Minibinder substitutions against the putative Vibrio N-acetyltransferase YjaB

Target sequence: MHEPPFTLERFKPKYAKDVVKLWRRAFAQALGIEPIHSEEAQQYFLTNILPHSHDIWVVLTIESQRPIAFMAIDRKEINQLYVAPEFQRKGIGRLLVEEAQSRSLGELSLRTFQINQSACNFYRRLGFSEHAGNSDNAEGLEDLVFRWVQDCE

Starting binder: SGLSPEEREEKFKRDYEFIKEIVKEHPKLADDKFFFFMLYRHYGMSREDLRNAIKEGKEELARQ

Backbone model:
Amino acid sequence: MHEPPFTLERFKPKYAKDVVKLWRRAFAQALGIEPIHSEEAQQYFLTNILPHSHDIWVVLTIESQRPIAFMAIDRKEINQLYVAPEFQRKGIGRLLVEEAQSRSLGELSLRTFQINQSACNFYRRLGFSEHAGNSDNAEGLEDLVFRWVQDCE
Amino acid sequence: SGLSPEEREEKFKRDYEFIKEIVKEHPKLADDKFFFFMLYRHYGMSREDLRNAIKEGKEELARQ
């Protein structure tokens, strides 16, 4: 019998430093560039701004209770979703998207950079449709909008 | 959208004042390009309104 080696919990301020570290590492891996954001700005946003509009979920290892992934969602949007590089390709991203889908109003949207083809392929495989985006972001890079609509009832 | 015009106006005023307080309490964040864009995308405020809120926050900080 297999138990998953990780758990999903609500974000707490005590996780902020570790979540920001994984966020920055995953960003750098995905884009091949250093984050343009200061660690302070990300910590402040994650702790003091984002929770007022989004639910933040954290994946922790059971063994050490260390954050290895997070997402920020509301009922219509995945605002952020990142998995620490060493824990990728283990189903964690799918688990997070499924949680977001279950909490949604039956549809979800998100943006991801066009150059991040790994993420684009991930969302395509999970049934999101791809739509044109723009470059109105801090990086000045072209993005895409991915939308998911729940099948029937 | 899910907000009435009155609710949108009250949200705007509240957000505007909150941004001013952030600037006063964390002035180095006020000049951070990432932080500006995160506020812009998060609040849905025009760039002009956001710049005005940051400017007002800085002016208030200078007066202490």

The site on YjaB combines a largely hydrophobic helical face (Ala41, Tyr44, Phe45, Ile49) with a polar loop (Asp136, Asn137, Ala138). The 64-residue binder spans both, mainly through helix 3.

All structures and effects here come from comparing computed models, and none is measured. Each mutant is made from the current lead, initially the starting binder, and judged against it. Below, residues belong to the binder unless assigned to the target.

1. In helix 3, Phe34 rests against target His37, Ala41 and Gln42, and Phe37 against target Asn137 and Ala138. Does p.Phe34Gln with p.Phe37Thr compromise recognition? Yes, predicted recognition suffers. No reliable bound arrangement emerges, so contacts cannot show which lost ring matters.

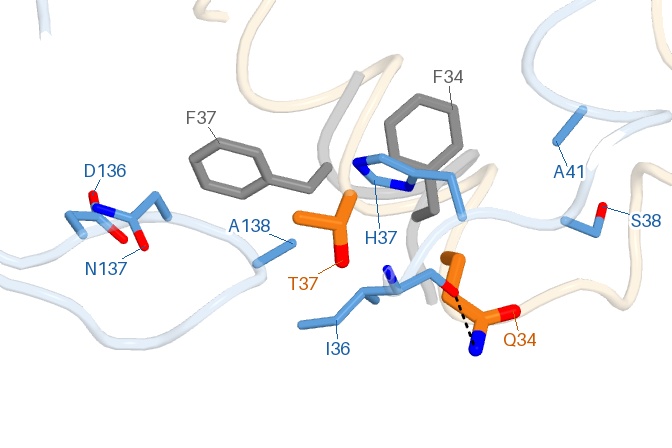
Substitutions p.Phe34Gln and p.Phe37Thr, with old side chains gray, new ones orange and target residues, including His37 and Asn137, blue. Each close-up shows one of several predicted models, with close polar atoms joined by dashes; some don't hold up in repeat predictions, and the text doesn't count them.

2. Also in helix 3, Met38 touches target Phe45, and Tyr40 hydrogen-bonds to target Asp136. After p.Met38Val and p.Tyr40Thr, is binding more or less avid? Less avid, the prediction suggests. The mutant's placement is uncertain, but these shorter, beta-branched residues may sacrifice reach and helix stability.

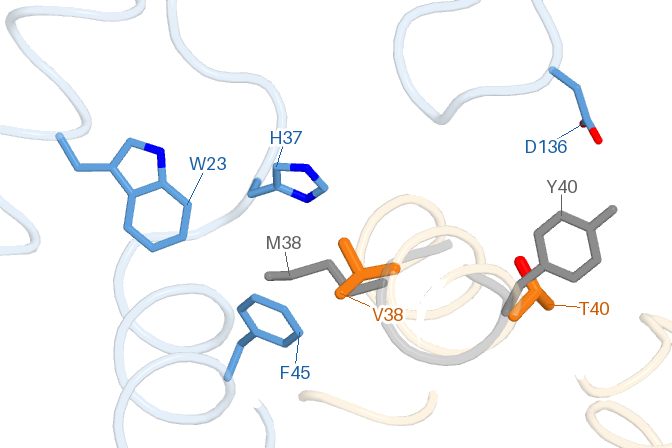
Substitutions p.Met38Val and p.Tyr40Thr with target Phe45 and Asp136.

3. Phe37 lies on target Asn137 and Ala138. Which binds more tightly, the p.Phe37Tyr mutant or the current lead? Neither; they are predicted to be equivalent, and the lead stays. Tyrosine keeps the same contacts, suggesting that the ring matters more than the hydroxyl.

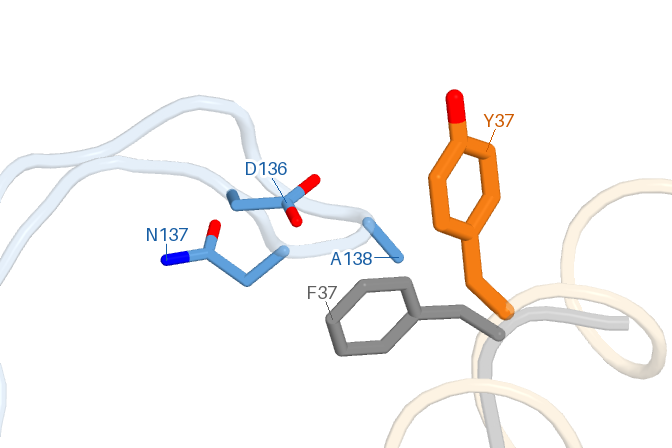
Substitution p.Phe37Tyr beside target Asp136, Asn137 and Ala138.

4. Phe18 in helix 1 grazes target Asn48 and Ile49, while Phe37 meets the polar loop. Would p.Phe18Tyr with p.Phe37Arg strengthen the grip? No, the predicted grip weakens greatly. No dependable pose results; flexible, charged arginine may replace the ring poorly, though its effect is not isolated.

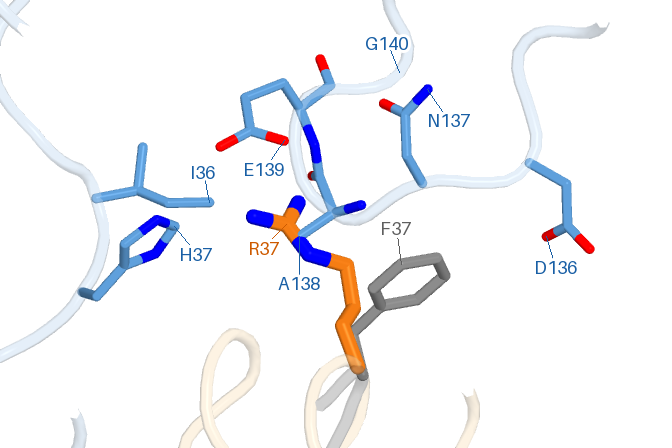
Substitution p.Phe37Arg, overlaid on the earlier design's pose, near target Asn137 and Ala138.

5. Lys28 in helix 2 has no lasting target contact, whereas Phe34 touches target His37, Ala41 and Gln42. Would you expect p.Lys28Gln with p.Phe34Ile to help engagement? No, the pair is predicted to hinder it. The modelled complex is too uncertain to say why.

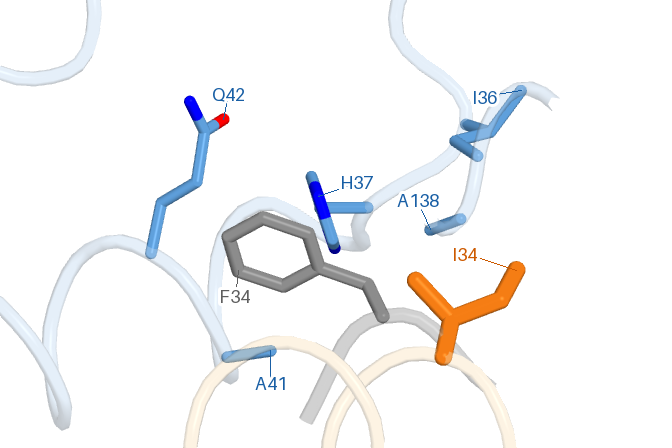
Substitution p.Phe34Ile near target His37, Ala41 and Gln42.

6. Phe34 occupies that same patch, and Arg47 in helix 4 forms a salt bridge with target Asp136. Does p.Phe34Asn with p.Arg47Lys compromise recognition? No, predicted recognition improves greatly, and this becomes the current lead. Asn34 nestles against target Ile36 and hydrogen-bonds to its backbone, Lys47 keeps the bridge, and Phe18 gains target His52. The small amide plausibly suits exposed backbone, although neither substitution is tested alone.

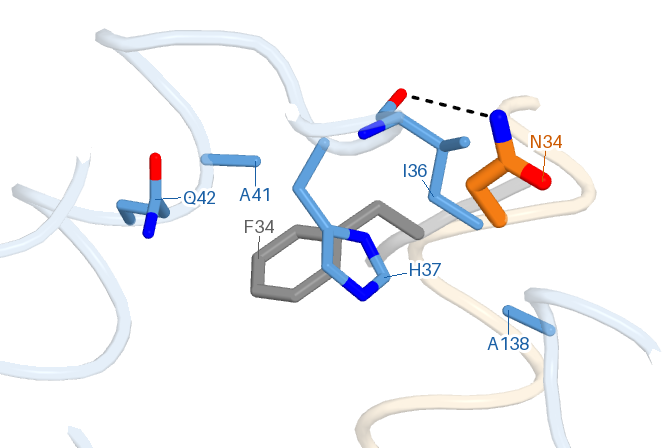
Substitution p.Phe34Asn beside target Ile36 and His37.

7. Asn34 bonds to target Ile36; His42 in helix 3 touches target Phe45, Ile49 and Leu50 and hydrogen-bonds to target Ser53. After p.Asn34Trp and p.His42Phe, is binding more or less avid? Far less avid, by prediction. Both rings make broad contact, with Trp34 reaching target Trp23 and Phe45, but both old hydrogen bonds vanish, as does Tyr40's to target Asp136. Bulky tryptophan may displace the helix.

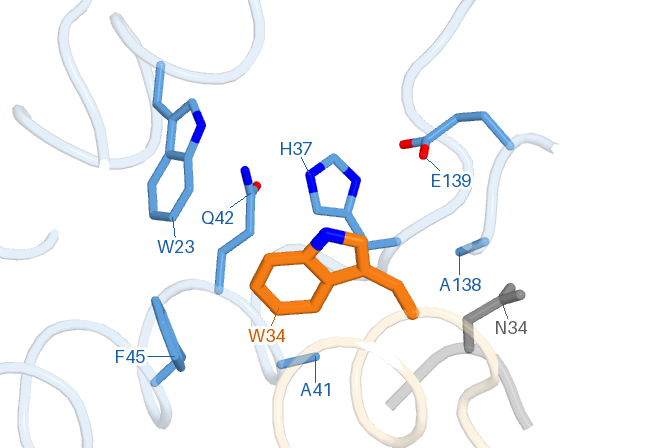
Substitution p.Asn34Trp among target Trp23, His37 and Phe45.

8. Phe18 leans on target His52, and Met38 on target His37 and Phe45. Which binds more tightly, the current lead or the mutant with p.Phe18Asn and p.Met38Ile? The lead does, as modelled. Asn18 loses steady contact while Ile38 keeps its partners, so the missing ring may matter, though branching at 38 could too.

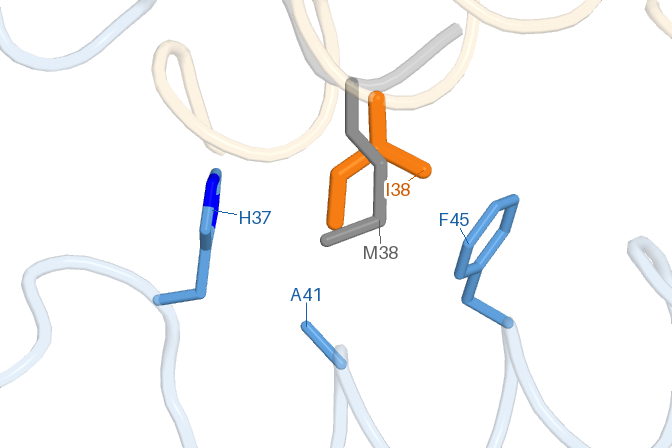
Substitution p.Met38Ile near target His37 and Phe45.

9. Leu39 in helix 3 brushes target Ile49, and Tyr40 lies against and hydrogen-bonds to target Asp136. Would p.Leu39Met with p.Tyr40Gln strengthen the grip? No, the computed grip is much weaker. Without a trustworthy pose, loss of tyrosine's ring and hydroxyl is only a possible cause.

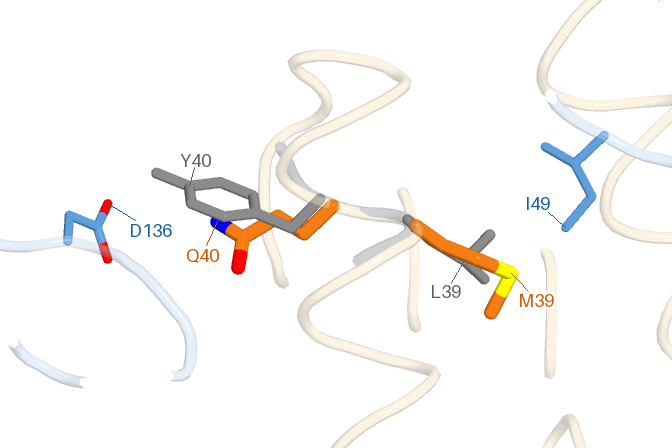
Substitutions p.Leu39Met and p.Tyr40Gln with target Ile49 and Asp136.

10. His26, in the loop after helix 1, contacts target Tyr44. Would you expect p.His26Ala to help engagement? Yes, it is predicted to help, and Ala26 joins the current lead. The contact persists, leaving the gain unexplained; perhaps a methyl group fits more easily beside the ring.

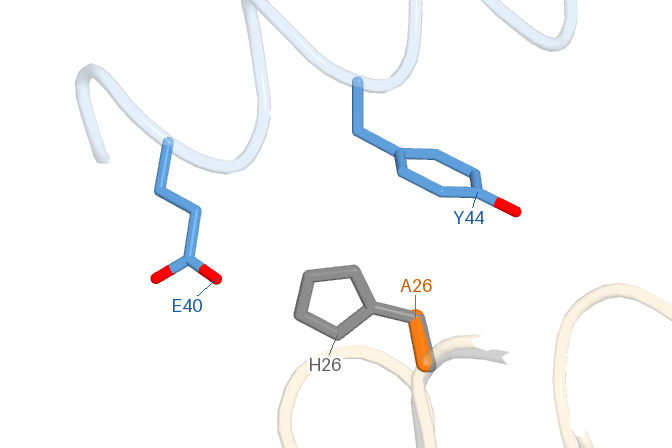
Substitution p.His26Ala beside target Glu40 and Tyr44.

11. Glu25 in helix 1 hydrogen-bonds to target Tyr44. Arg41 in helix 3 bonds to the target's Asp136 backbone and pairs with its Asp143, close to its like-charged Arg111. Does p.Glu25Leu with p.Arg41Lys compromise recognition? Yes, modelled recognition declines. Leu25 only skims target Tyr44, and Lys41 keeps the backbone bond and the nearby positive charge but loses the salt bridge. Either loss could contribute.

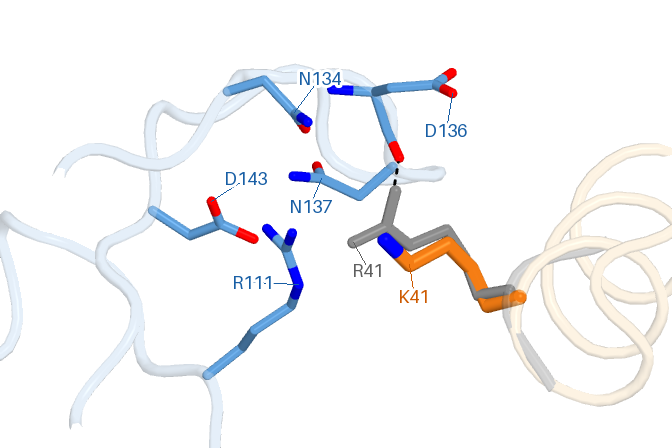
Substitution p.Arg41Lys among target Arg111, Asp136 and Asp143.

12. Ser1, at the amino terminus, scarcely reaches target Lys76, and Phe37 covers target Asn137 and Ala138. After p.Ser1Pro and p.Phe37Tyr, is binding more or less avid? Apparently neither; predicted binding looks unchanged, so the lead stays. Pro1's backbone hydrogen-bonds to target Lys76, and Tyr37 to target Asp136, but these bonds may merely replace bonds to water.

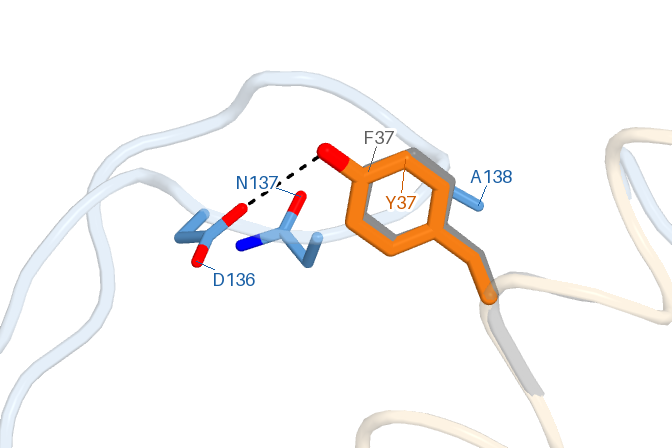
Substitution p.Phe37Tyr with target Asp136, Asn137 and Ala138.

13. Glu25 bonds to target Tyr44, and His42 to target Ser53 amid hydrophobic neighbours. Which binds more tightly, the current lead or the mutant with p.Glu25Asp and p.His42Phe? The mutant is predicted to, and it becomes the lead. Asp25 keeps its bond and adds packing, while Phe42 touches target Phe45, Ile49, Leu50, His54 and Asn79. Met38 gains target Ala41, and Arg41 bonds to target Asn134. Phenylalanine plausibly suits this patch, pointing to Trp34 as mutant 7's problem, though Asp25 may share the credit.

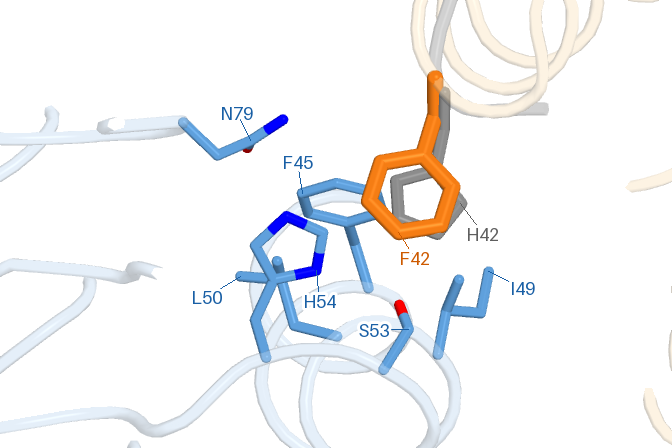
Substitution p.His42Phe among target Phe45, Ile49, Leu50 and His54.

14. Ile22 in helix 1 contacts target Tyr44 and Ile49, and Phe37 now spans target Asp136 to Ala138. Would p.Ile22Tyr with p.Phe37Lys strengthen the grip? No, it weakens sharply in the prediction. Tyr22 retains only target Tyr44, and Lys37 only target Ala138, suggesting poorer packing on both parts of the site.

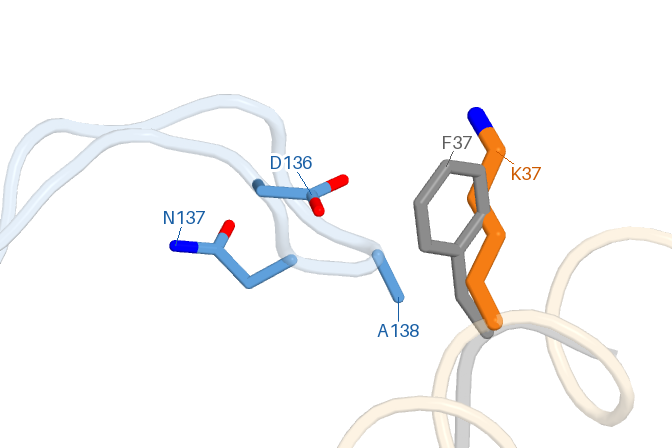
Substitution p.Phe37Lys beside target Asp136, Asn137 and Ala138.

15. Asp25 bonds to target Tyr44, and Arg41 to target Asn134, Asp136 and Asp143. Would you expect p.Asp25Tyr with p.Arg41Tyr to help engagement? No, predicted engagement is far poorer. Tyr25 hardly meets its partner. Tyr41 bonds to the target's Asn137 backbone but cannot form the salt bridge, and Phe37 and Tyr40 lose packing, probably loosening the hold on the loop.

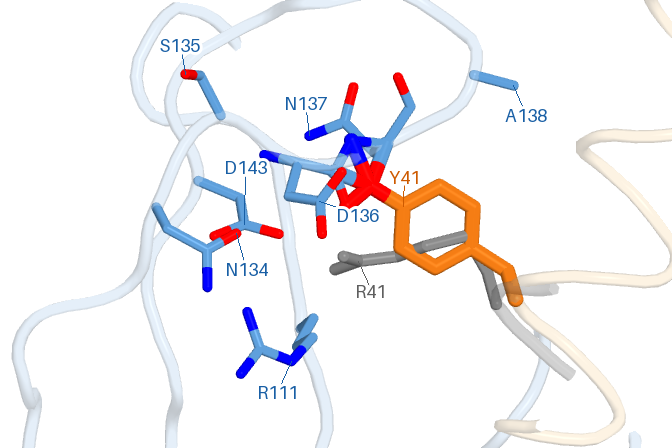
Substitution p.Arg41Tyr among target Asp136, Asn137 and Asp143.

16. Phe35 in helix 3 sits against target Ile49. Does p.Phe35Leu compromise recognition? Yes, severely, as computed. Leu35 only grazes that residue and Tyr43 loses it, although Leu39 gains contact there. This lone substitution suggests that the larger ring supports the surrounding packing.

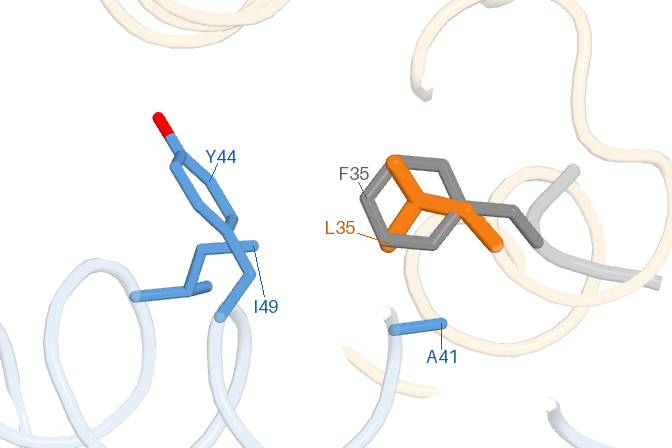
Substitution p.Phe35Leu near target Ala41, Tyr44 and Ile49.

17. Arg41 and Lys47 form salt bridges with target Asp143 and Asp136, respectively. After p.Arg41His and p.Lys47Ile, is binding more or less avid? Less avid, the model suggests. His41 bonds to the backbone of target Asp136 and Ala138, but Ile47 makes no stable contact. Losing both charge pairs is a likely cost.

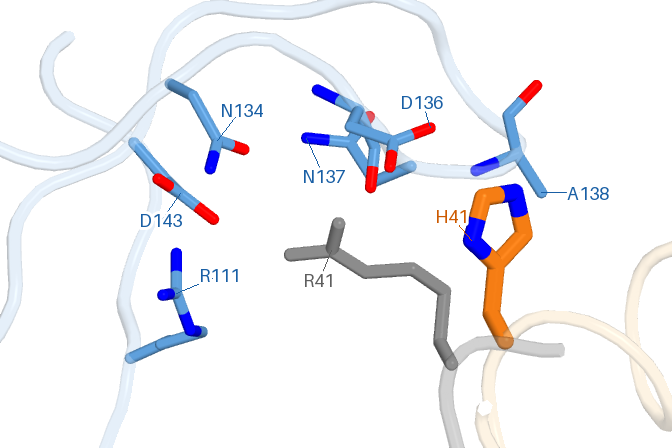
Substitution p.Arg41His among target Asp136, Ala138 and Asp143.

18. Arg41 links target Asn134, Asp136 and Asp143, while Tyr43 in helix 3 touches target Ile49. Which binds more tightly, the current lead or the mutant with p.Arg41Gln and p.Tyr43Val? The lead, by a wide predicted margin. Gln41 merely brushes the loop and Val43 has no steady partner, so lost charge and reach probably both count.

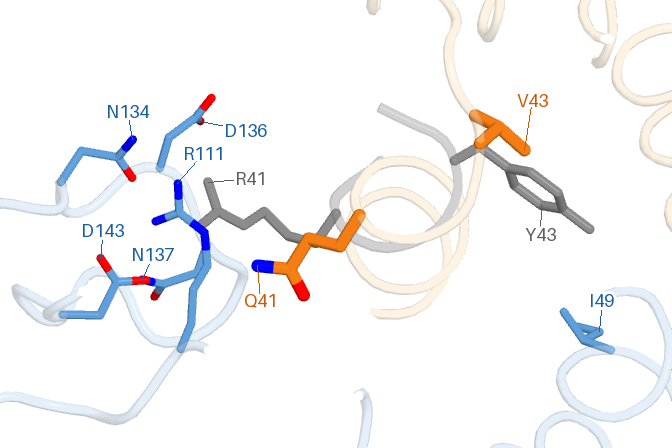
Substitutions p.Arg41Gln and p.Tyr43Val with target Ile49, Asp136 and Asp143.

Mutant 13 ranks best overall, with predicted binding far above the start. It carries p.Glu25Asp, p.His26Ala, p.Phe34Asn, p.His42Phe and p.Arg47Lys.

Final binder: SGLSPEEREEKFKRDYEFIKEIVKDAPKLADDKNFFFMLYRFYGMSKEDLRNAIKEGKEELARQ

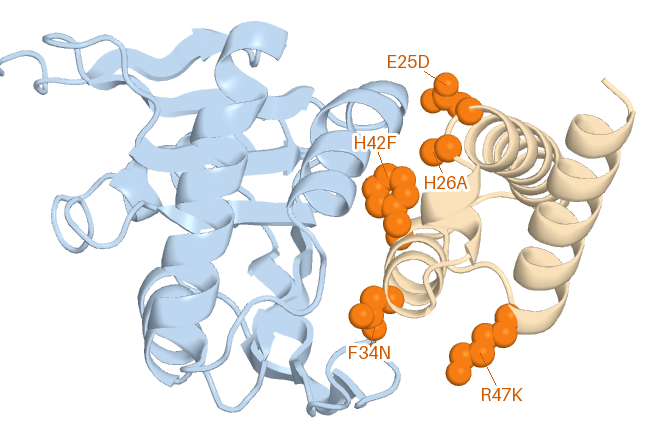
The whole final complex, with the target pale blue, the binder pale orange and side chains that differ from the start as orange spheres.

Against the target's helical face, the predictions favor hydrophobic packing from Ile22, Phe35, Met38, Phe42 and Tyr43, with Phe18 at target His52. Around target Tyr44, they favor small Ala26 and a hydrogen-bonding carboxylate at 25. At 34, they favor compact asparagine, which bonds to the target's Ile36 backbone.

At the target's polar loop, they favor phenylalanine or tyrosine at 37, tyrosine at 40, arginine at 41 and a positive charge at 47. They disfavor leucine at 35 and, less certainly because the evidence comes from paired substitutions, tryptophan at 34, positive charge at 37, beta-branching at 38 and replacement of Tyr40 or Arg41. Extra contacts alone do not ensure tighter predicted binding.